Biochemist: The target is a CcdB family protein from Alteromonadaceae.

Target sequence: MNFTQFSLCEAYEQRLVILTNTLFNDVESILVAPIQIQAERILIKGLQIPLIINDTNCYVDLLDIATISKKNIKPVACSDLSEYRTAIKAGLDLLIDGF

Starting binder sequence: NPNVRDLSEGNLLAKAIFRDGDEQWDVKVIRDGDDVYLQIVYRLEGEEPEEPQNRKRSLARARELADILSSYFLSQGYELIEAQ

Structural biologist: All structures and outcomes here are computed, with each effect judged from a predicted interface and none measured in the lab.

Biochemist: The binder's Phe73 sits in a helix, against Ile44 of the target. What does F73V do?

Structural biologist: It is predicted to weaken binding greatly, and the complex can no longer be placed with confidence. Valine is much shorter and a poorer helix former, so it may leave that isoleucine uncovered. Phe73 stays.

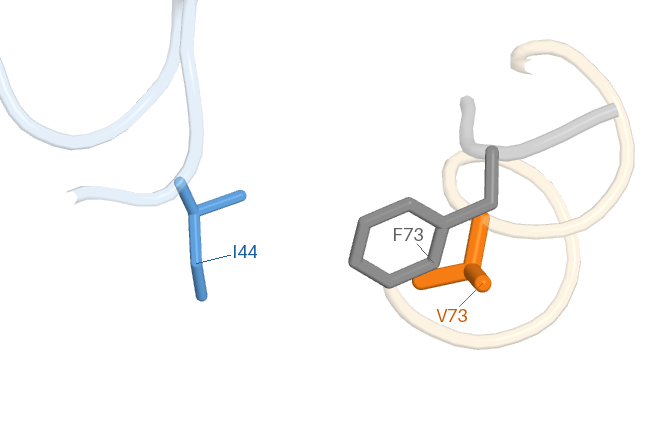
F73V beside the target's Ile44, with the old side chain gray, the new one orange and target residues blue. These views use one predicted model apiece and draw its polar contacts as dashes; only those that persist from model to model count as bonds in the text.

Biochemist: On a binder strand, Gln53 touches the target's Arg41 and hydrogen-bonds to its Gln48. How does Q53Y fare?

Structural biologist: That variant is expected to be a stronger binder and becomes the baseline. Tyr53 lies against the target's Asp61 and hydrogen-bonds to it, while the backbone of binder Glu51 gains a hydrogen bond to target Arg41. A ring tipped with a hydroxyl probably suits this spot, offering both surface contact and a donor for the carboxylate.

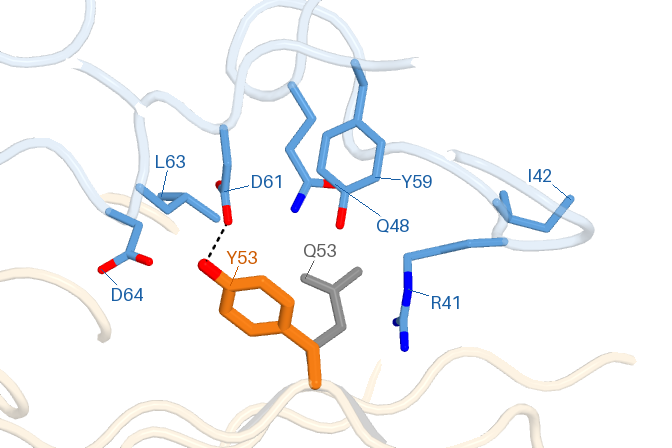
Q53Y with the target's Arg41, Gln48, Asp61 and nearby residues.

Biochemist: Arg57, in a binder loop, forms a salt bridge with the target's Asp64 and a hydrogen bond to the backbone of its Leu63. What about R57T?

Structural biologist: It ranks lower than the baseline. Thr57 makes no lasting contact with the target, and the binder's Arg55 also loses its salt bridge to target Asp61. Threonine seems to lack the reach and charge needed here.

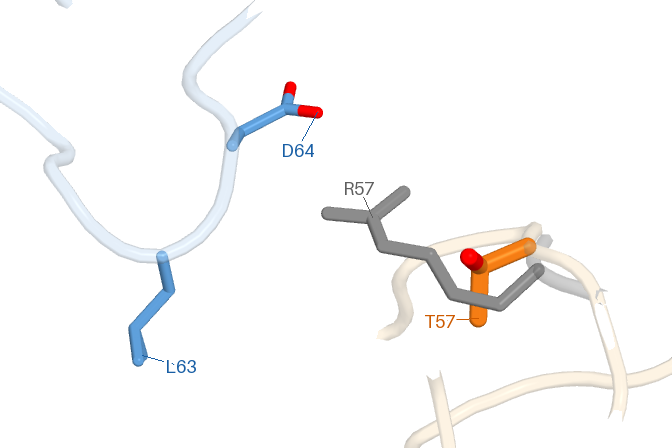
R57T near the target's Leu63 and Asp64.

Biochemist: The binder's loop residue Glu50 rests against Arg41 and Ile42 of the target and hydrogen-bonds to the Ile42 backbone. What happens with E50Q?

Structural biologist: This mutation is expected to enhance affinity, so it joins Q53Y in the baseline. Gln50 makes the same contacts, which leaves the gain unexplained. One possibility is that a neutral amide costs less to pull out of water than a carboxylate does.

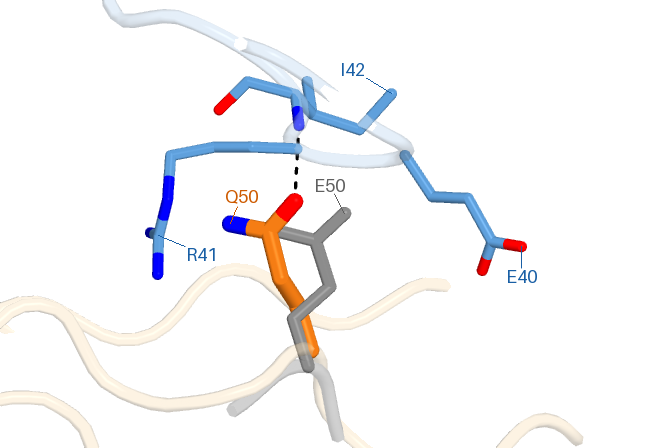
E50Q alongside the target's Glu40, Arg41 and Ile42.

Biochemist: In the same binder loop, Pro52 hydrogen-bonds through its backbone to the target's Arg41. And P52V?

Structural biologist: The variant is expected to be a much weaker binder. Val52 touches the target's Ile44 instead, and the binder's Tyr53 and Arg55 lose their polar links to target Asp61, with the tyrosine turning to Asp64. Proline's rigid ring probably shapes the loop so that its neighbours line up with their partners.

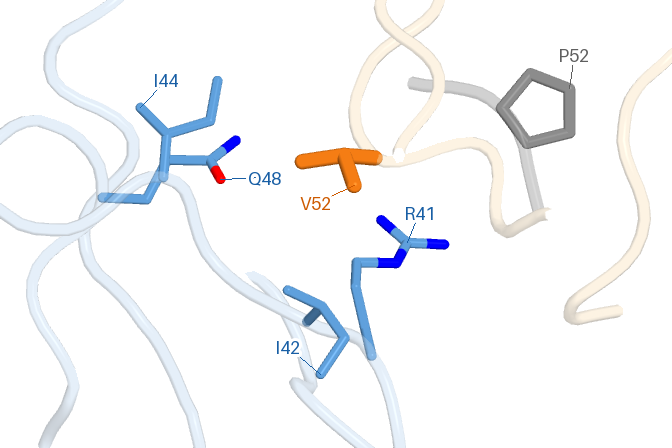
P52V with the target's Arg41, Ile42, Ile44 and Gln48, the old binder overlaid on the new pose.

Biochemist: In the baseline, binder Tyr53 contacts the target's Asp61 and Leu63 and hydrogen-bonds to the aspartate. How does Y53W compare?

Structural biologist: It is predicted to weaken binding. Trp53 keeps the same partners, hydrogen bond included, so the contacts don't account for the drop. The larger ring may fit less comfortably or present its donor at a poorer angle. Tyrosine stays.

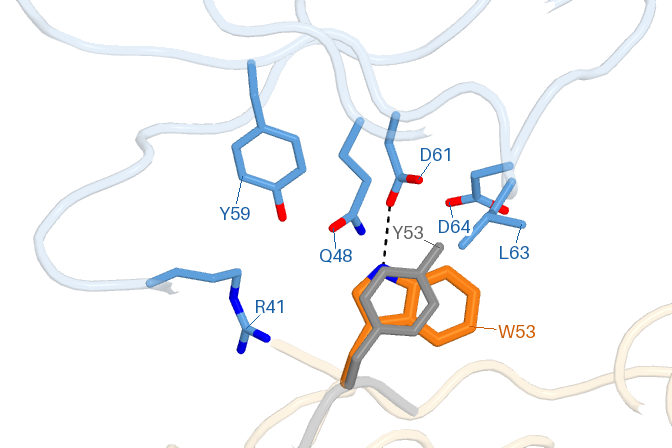
Y53W among target residues including Asp61, Leu63 and Asp64.

Biochemist: Further along that binder strand, Arg55 forms salt bridges with the target's Asp61 and Asp64. What is the effect of R55Q?

Structural biologist: Affinity is expected to fall. Gln55 still touches target Asp64 and finds a hydrogen bond to the backbone of Leu63, but a neutral side chain cannot form salt bridges. This acidic patch appears to prefer a positive charge.

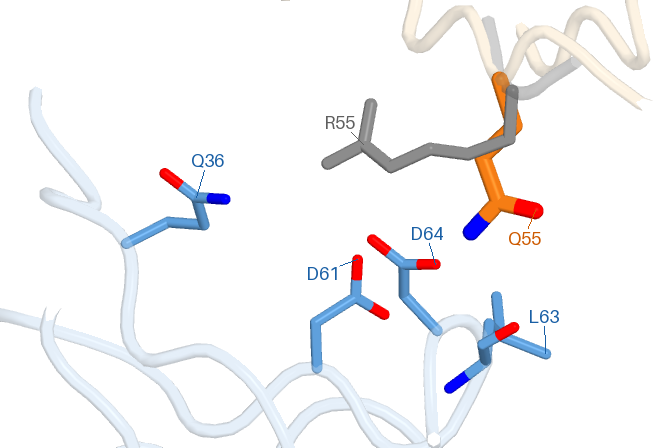
R55Q facing the target's Gln36, Asp61, Leu63 and Asp64.

Biochemist: Back at binder Tyr53, with its hydrogen bond to the target's Asp61 and its contact with Leu63, what does Y53N give?

Structural biologist: That one ranks far lower. Asn53 touches only the target's Arg41, and the backbone hydrogen bond from binder Pro52 to that arginine disappears. Asparagine is probably too short to reach the aspartate and too small to replace the ring's surface.

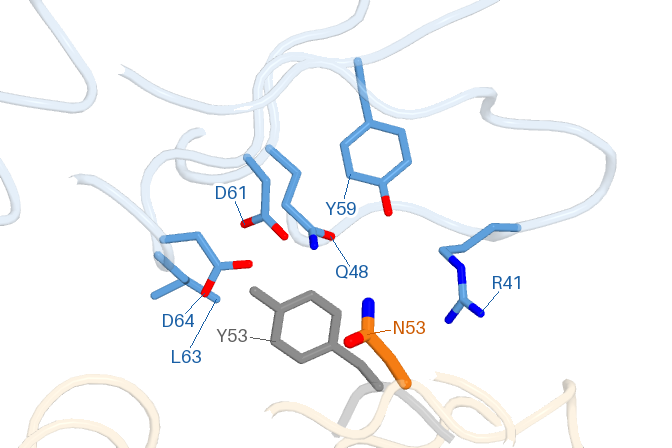
Y53N with the target's Arg41, Asp61, Leu63 and surrounding residues.

Biochemist: Tyr42, on another binder strand, lies against the target's Ile42. What about Y42F?

Structural biologist: Predicted binding is essentially unchanged, and the baseline keeps its tyrosine. Phe42 meets the same isoleucine, although binder Gln50 loses touch with target Arg41. The ring seems to supply the contact, with little help from the hydroxyl.

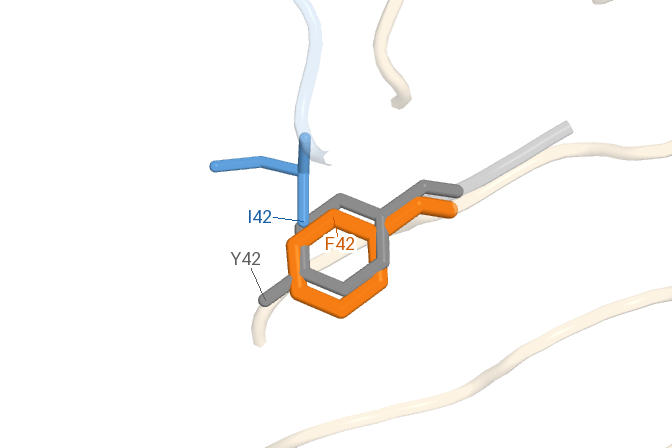
Y42F next to the target's Ile42.

Biochemist: In the binder's helix, Ile68 touches Phe99, the target's C-terminal residue. How does I68R do?

Structural biologist: It is expected to reduce affinity. Arg68 hydrogen-bonds to the backbone of the target's Leu95 but gives up the phenylalanine contact. This end of the target is largely hydrophobic, so a charged group is probably a poor exchange for a nonpolar one, even with a new hydrogen bond.

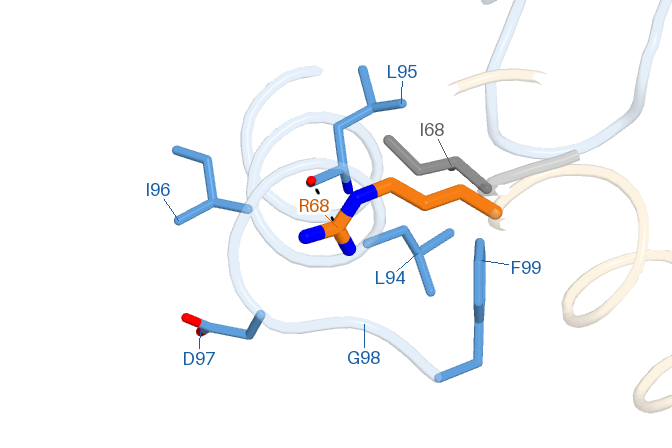
I68R beside the target's C-terminal stretch from Leu94 to Phe99.

Biochemist: Binder Gln50 touches the target's Arg41 and Ile42 and hydrogen-bonds to the backbone of the latter. What happens with Q50M?

Structural biologist: The variant is expected to be a weaker binder. Met50 lies against the target's Glu40 and Ile42, without the hydrogen bond. Methionine is similar in length and also uncharged, which suggests that glutamine's polar tip matters. Gln50 is kept.

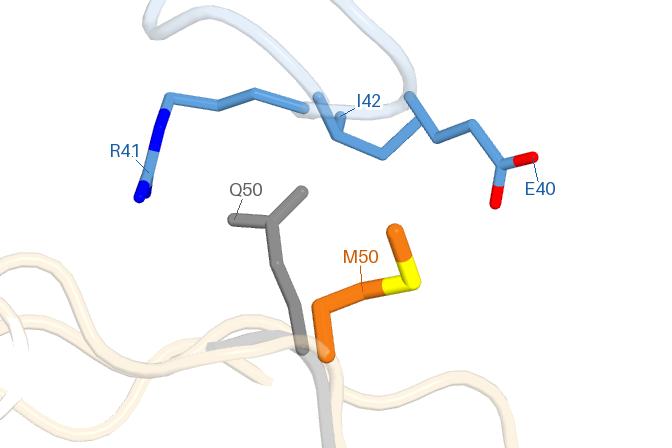
Q50M with the target's Glu40, Arg41 and Ile42.

Biochemist: Returning to binder Arg55 and its salt bridges to the target's Asp61 and Asp64, what does R55H do?

Structural biologist: Binding is predicted to weaken sharply. His55 only grazes the target's Asp61, Leu63 and Asp64, and binder Pro52 loses its backbone hydrogen bond to target Arg41. Histidine is short and mostly neutral at physiological pH. It likely offers neither arginine's charge nor the flexibility that lets glutamine find another partner.

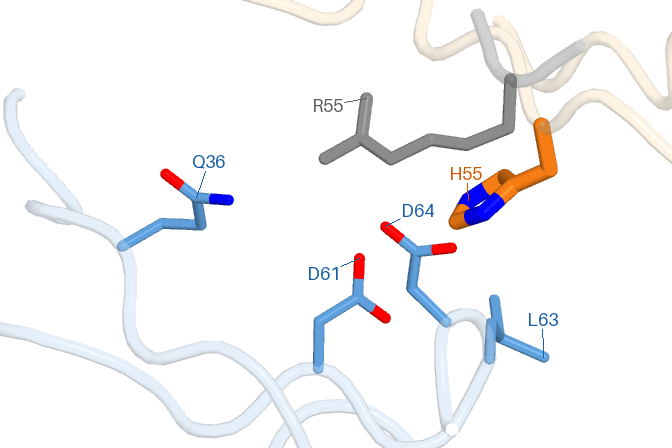
R55H near the target's Gln36, Asp61, Leu63 and Asp64.

Biochemist: Leu69, in the binder's helix, contacts both Ile44 and Leu63 of the target. And L69Y?

Structural biologist: It ranks far below the baseline, and the prediction finds no reliable arrangement for the complex. With no new contacts to read, I can only infer that tyrosine is too bulky, or its tip too polar, for the space between those hydrophobic side chains.

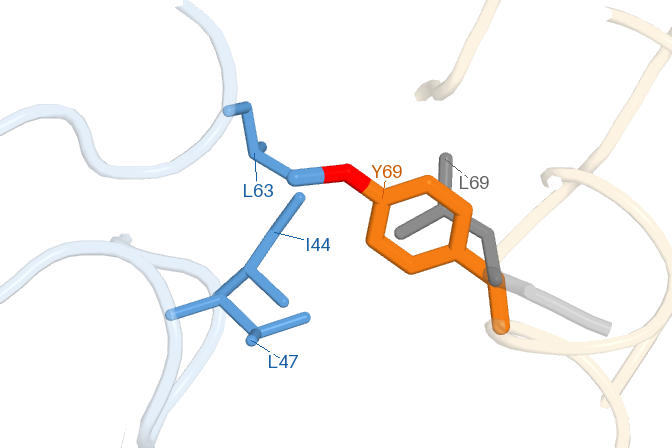
L69Y with the target's Ile44, Leu47 and Leu63.

Biochemist: Consider binder Arg57 again, paired with the target's Asp64 and the backbone of its Leu63. How does R57L fare?

Structural biologist: This mutation is expected to reduce affinity. Leu57 has no consistent target contact. Binder Arg55 takes over the hydrogen bond to the Leu63 backbone but loses its salt bridge to target Asp61. As with threonine, the likely problem is the missing long, charged side chain, for which the other arginine cannot fully cover.

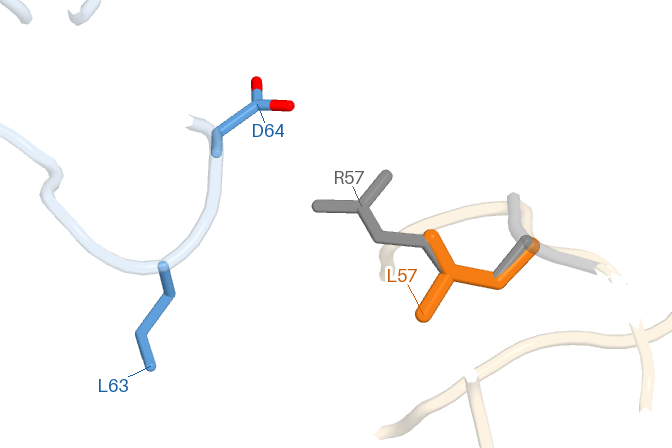
R57L near the target's Leu63 and Asp64.

Biochemist: Binder Phe73 still rests against the target's Ile44. What about F73I?

Structural biologist: The variant is expected to be a far weaker binder. Ile73 fails to stay in contact with the target, and binder Arg55 loses its salt bridge to target Asp61. Taken with valine, this suggests that being hydrophobic is not enough. Both branch close to the backbone and lack phenylalanine's reach and flat face.

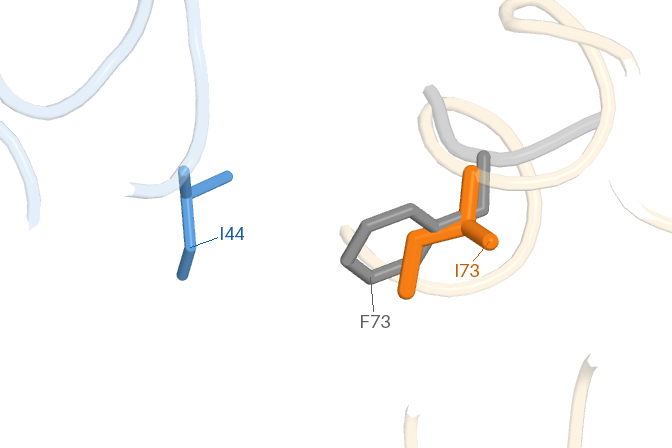
F73I beside the target's Ile44.

Biochemist: At binder Pro52, whose backbone hydrogen-bonds to the target's Arg41, what is the effect of P52W?

Structural biologist: It is predicted to weaken binding substantially, and the binder shifts on the target. Trp52 touches the target's Arg41 and Ile42 and hydrogen-bonds to its Tyr59, while binder Lys56 gains a salt bridge to target Asp64. However, binder Tyr53 leaves target Asp61, and binder Gln50 no longer rests against target Ile42. As with valine, new contacts apparently cannot repay the loss of the loop geometry that proline supports.

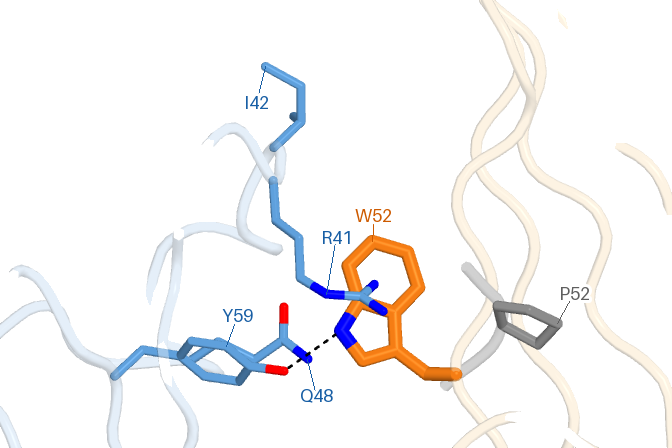
P52W with the target's Arg41, Ile42, Gln48 and Tyr59, the old binder overlaid on the new pose.

Biochemist: In the binder's helix, Tyr72 touches the target's Ile44 and Phe99 and hydrogen-bonds to the backbone of its Lys45. What does Y72L do?

Structural biologist: It is predicted to strengthen binding and becomes the baseline. Leu72 settles against the target's Leu47 and Leu94. Binder Ile68 now touches target Leu95, and binder Gln76 supplies a hydrogen bond to the Lys45 backbone. The smaller side chain probably nests better among these leucines, while the glutamine takes over tyrosine's polar role.

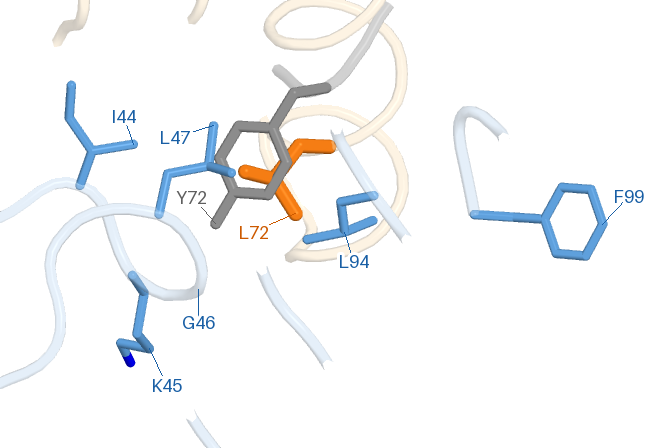
Y72L with the target's Ile44, Lys45, Leu47, Leu94 and Phe99 among the residues drawn.

Biochemist: Which design is best overall?

Structural biologist: The one carrying E50Q+Q53Y+Y72L. It ranks far higher than the starting binder, and its interface is predicted with confidence.

Final binder sequence: NPNVRDLSEGNLLAKAIFRDGDEQWDVKVIRDGDDVYLQIVYRLEGEEPQEPYNRKRSLARARELADILSSLFLSQGYELIEAQ

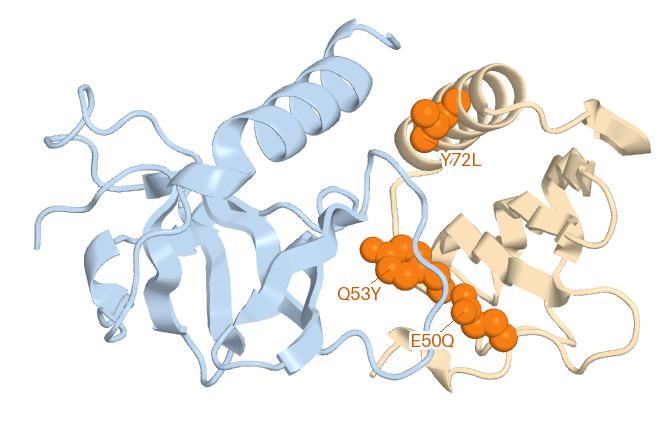
The whole final complex, with the target pale blue, the binder pale orange and the side chains changed by E50Q+Q53Y+Y72L as orange spheres.

Biochemist: So what does this target want from a binder?

Structural biologist: The predictions favor well-fitted hydrophobic cover for its Ile42 to Ile44 loop and its nearby leucines. On the binder, that means phenylalanine at 73, leucines at 69 and 72, isoleucine at 68, and either tyrosine or phenylalanine at 42. The binder's Trp25 and Ile40 also touch that loop, though no variant tests them.

For the polar contacts, they favor binder arginines at 55 and 57 facing the target's Asp61 and Asp64, with tyrosine at 53 hydrogen-bonding to Asp61. Along the target's Arg41 and Ile42, they favor a neutral amide at binder position 50 and proline at 52.

They argue against replacing that proline or either arginine, and against short branched side chains at binder position 73, a bulky ring at 69, arginine at 68, methionine at 50, or swapping Tyr53 for tryptophan or asparagine. Several of those mutations create new contacts and still rank lower, so a new contact has to be weighed against the ones it displaces.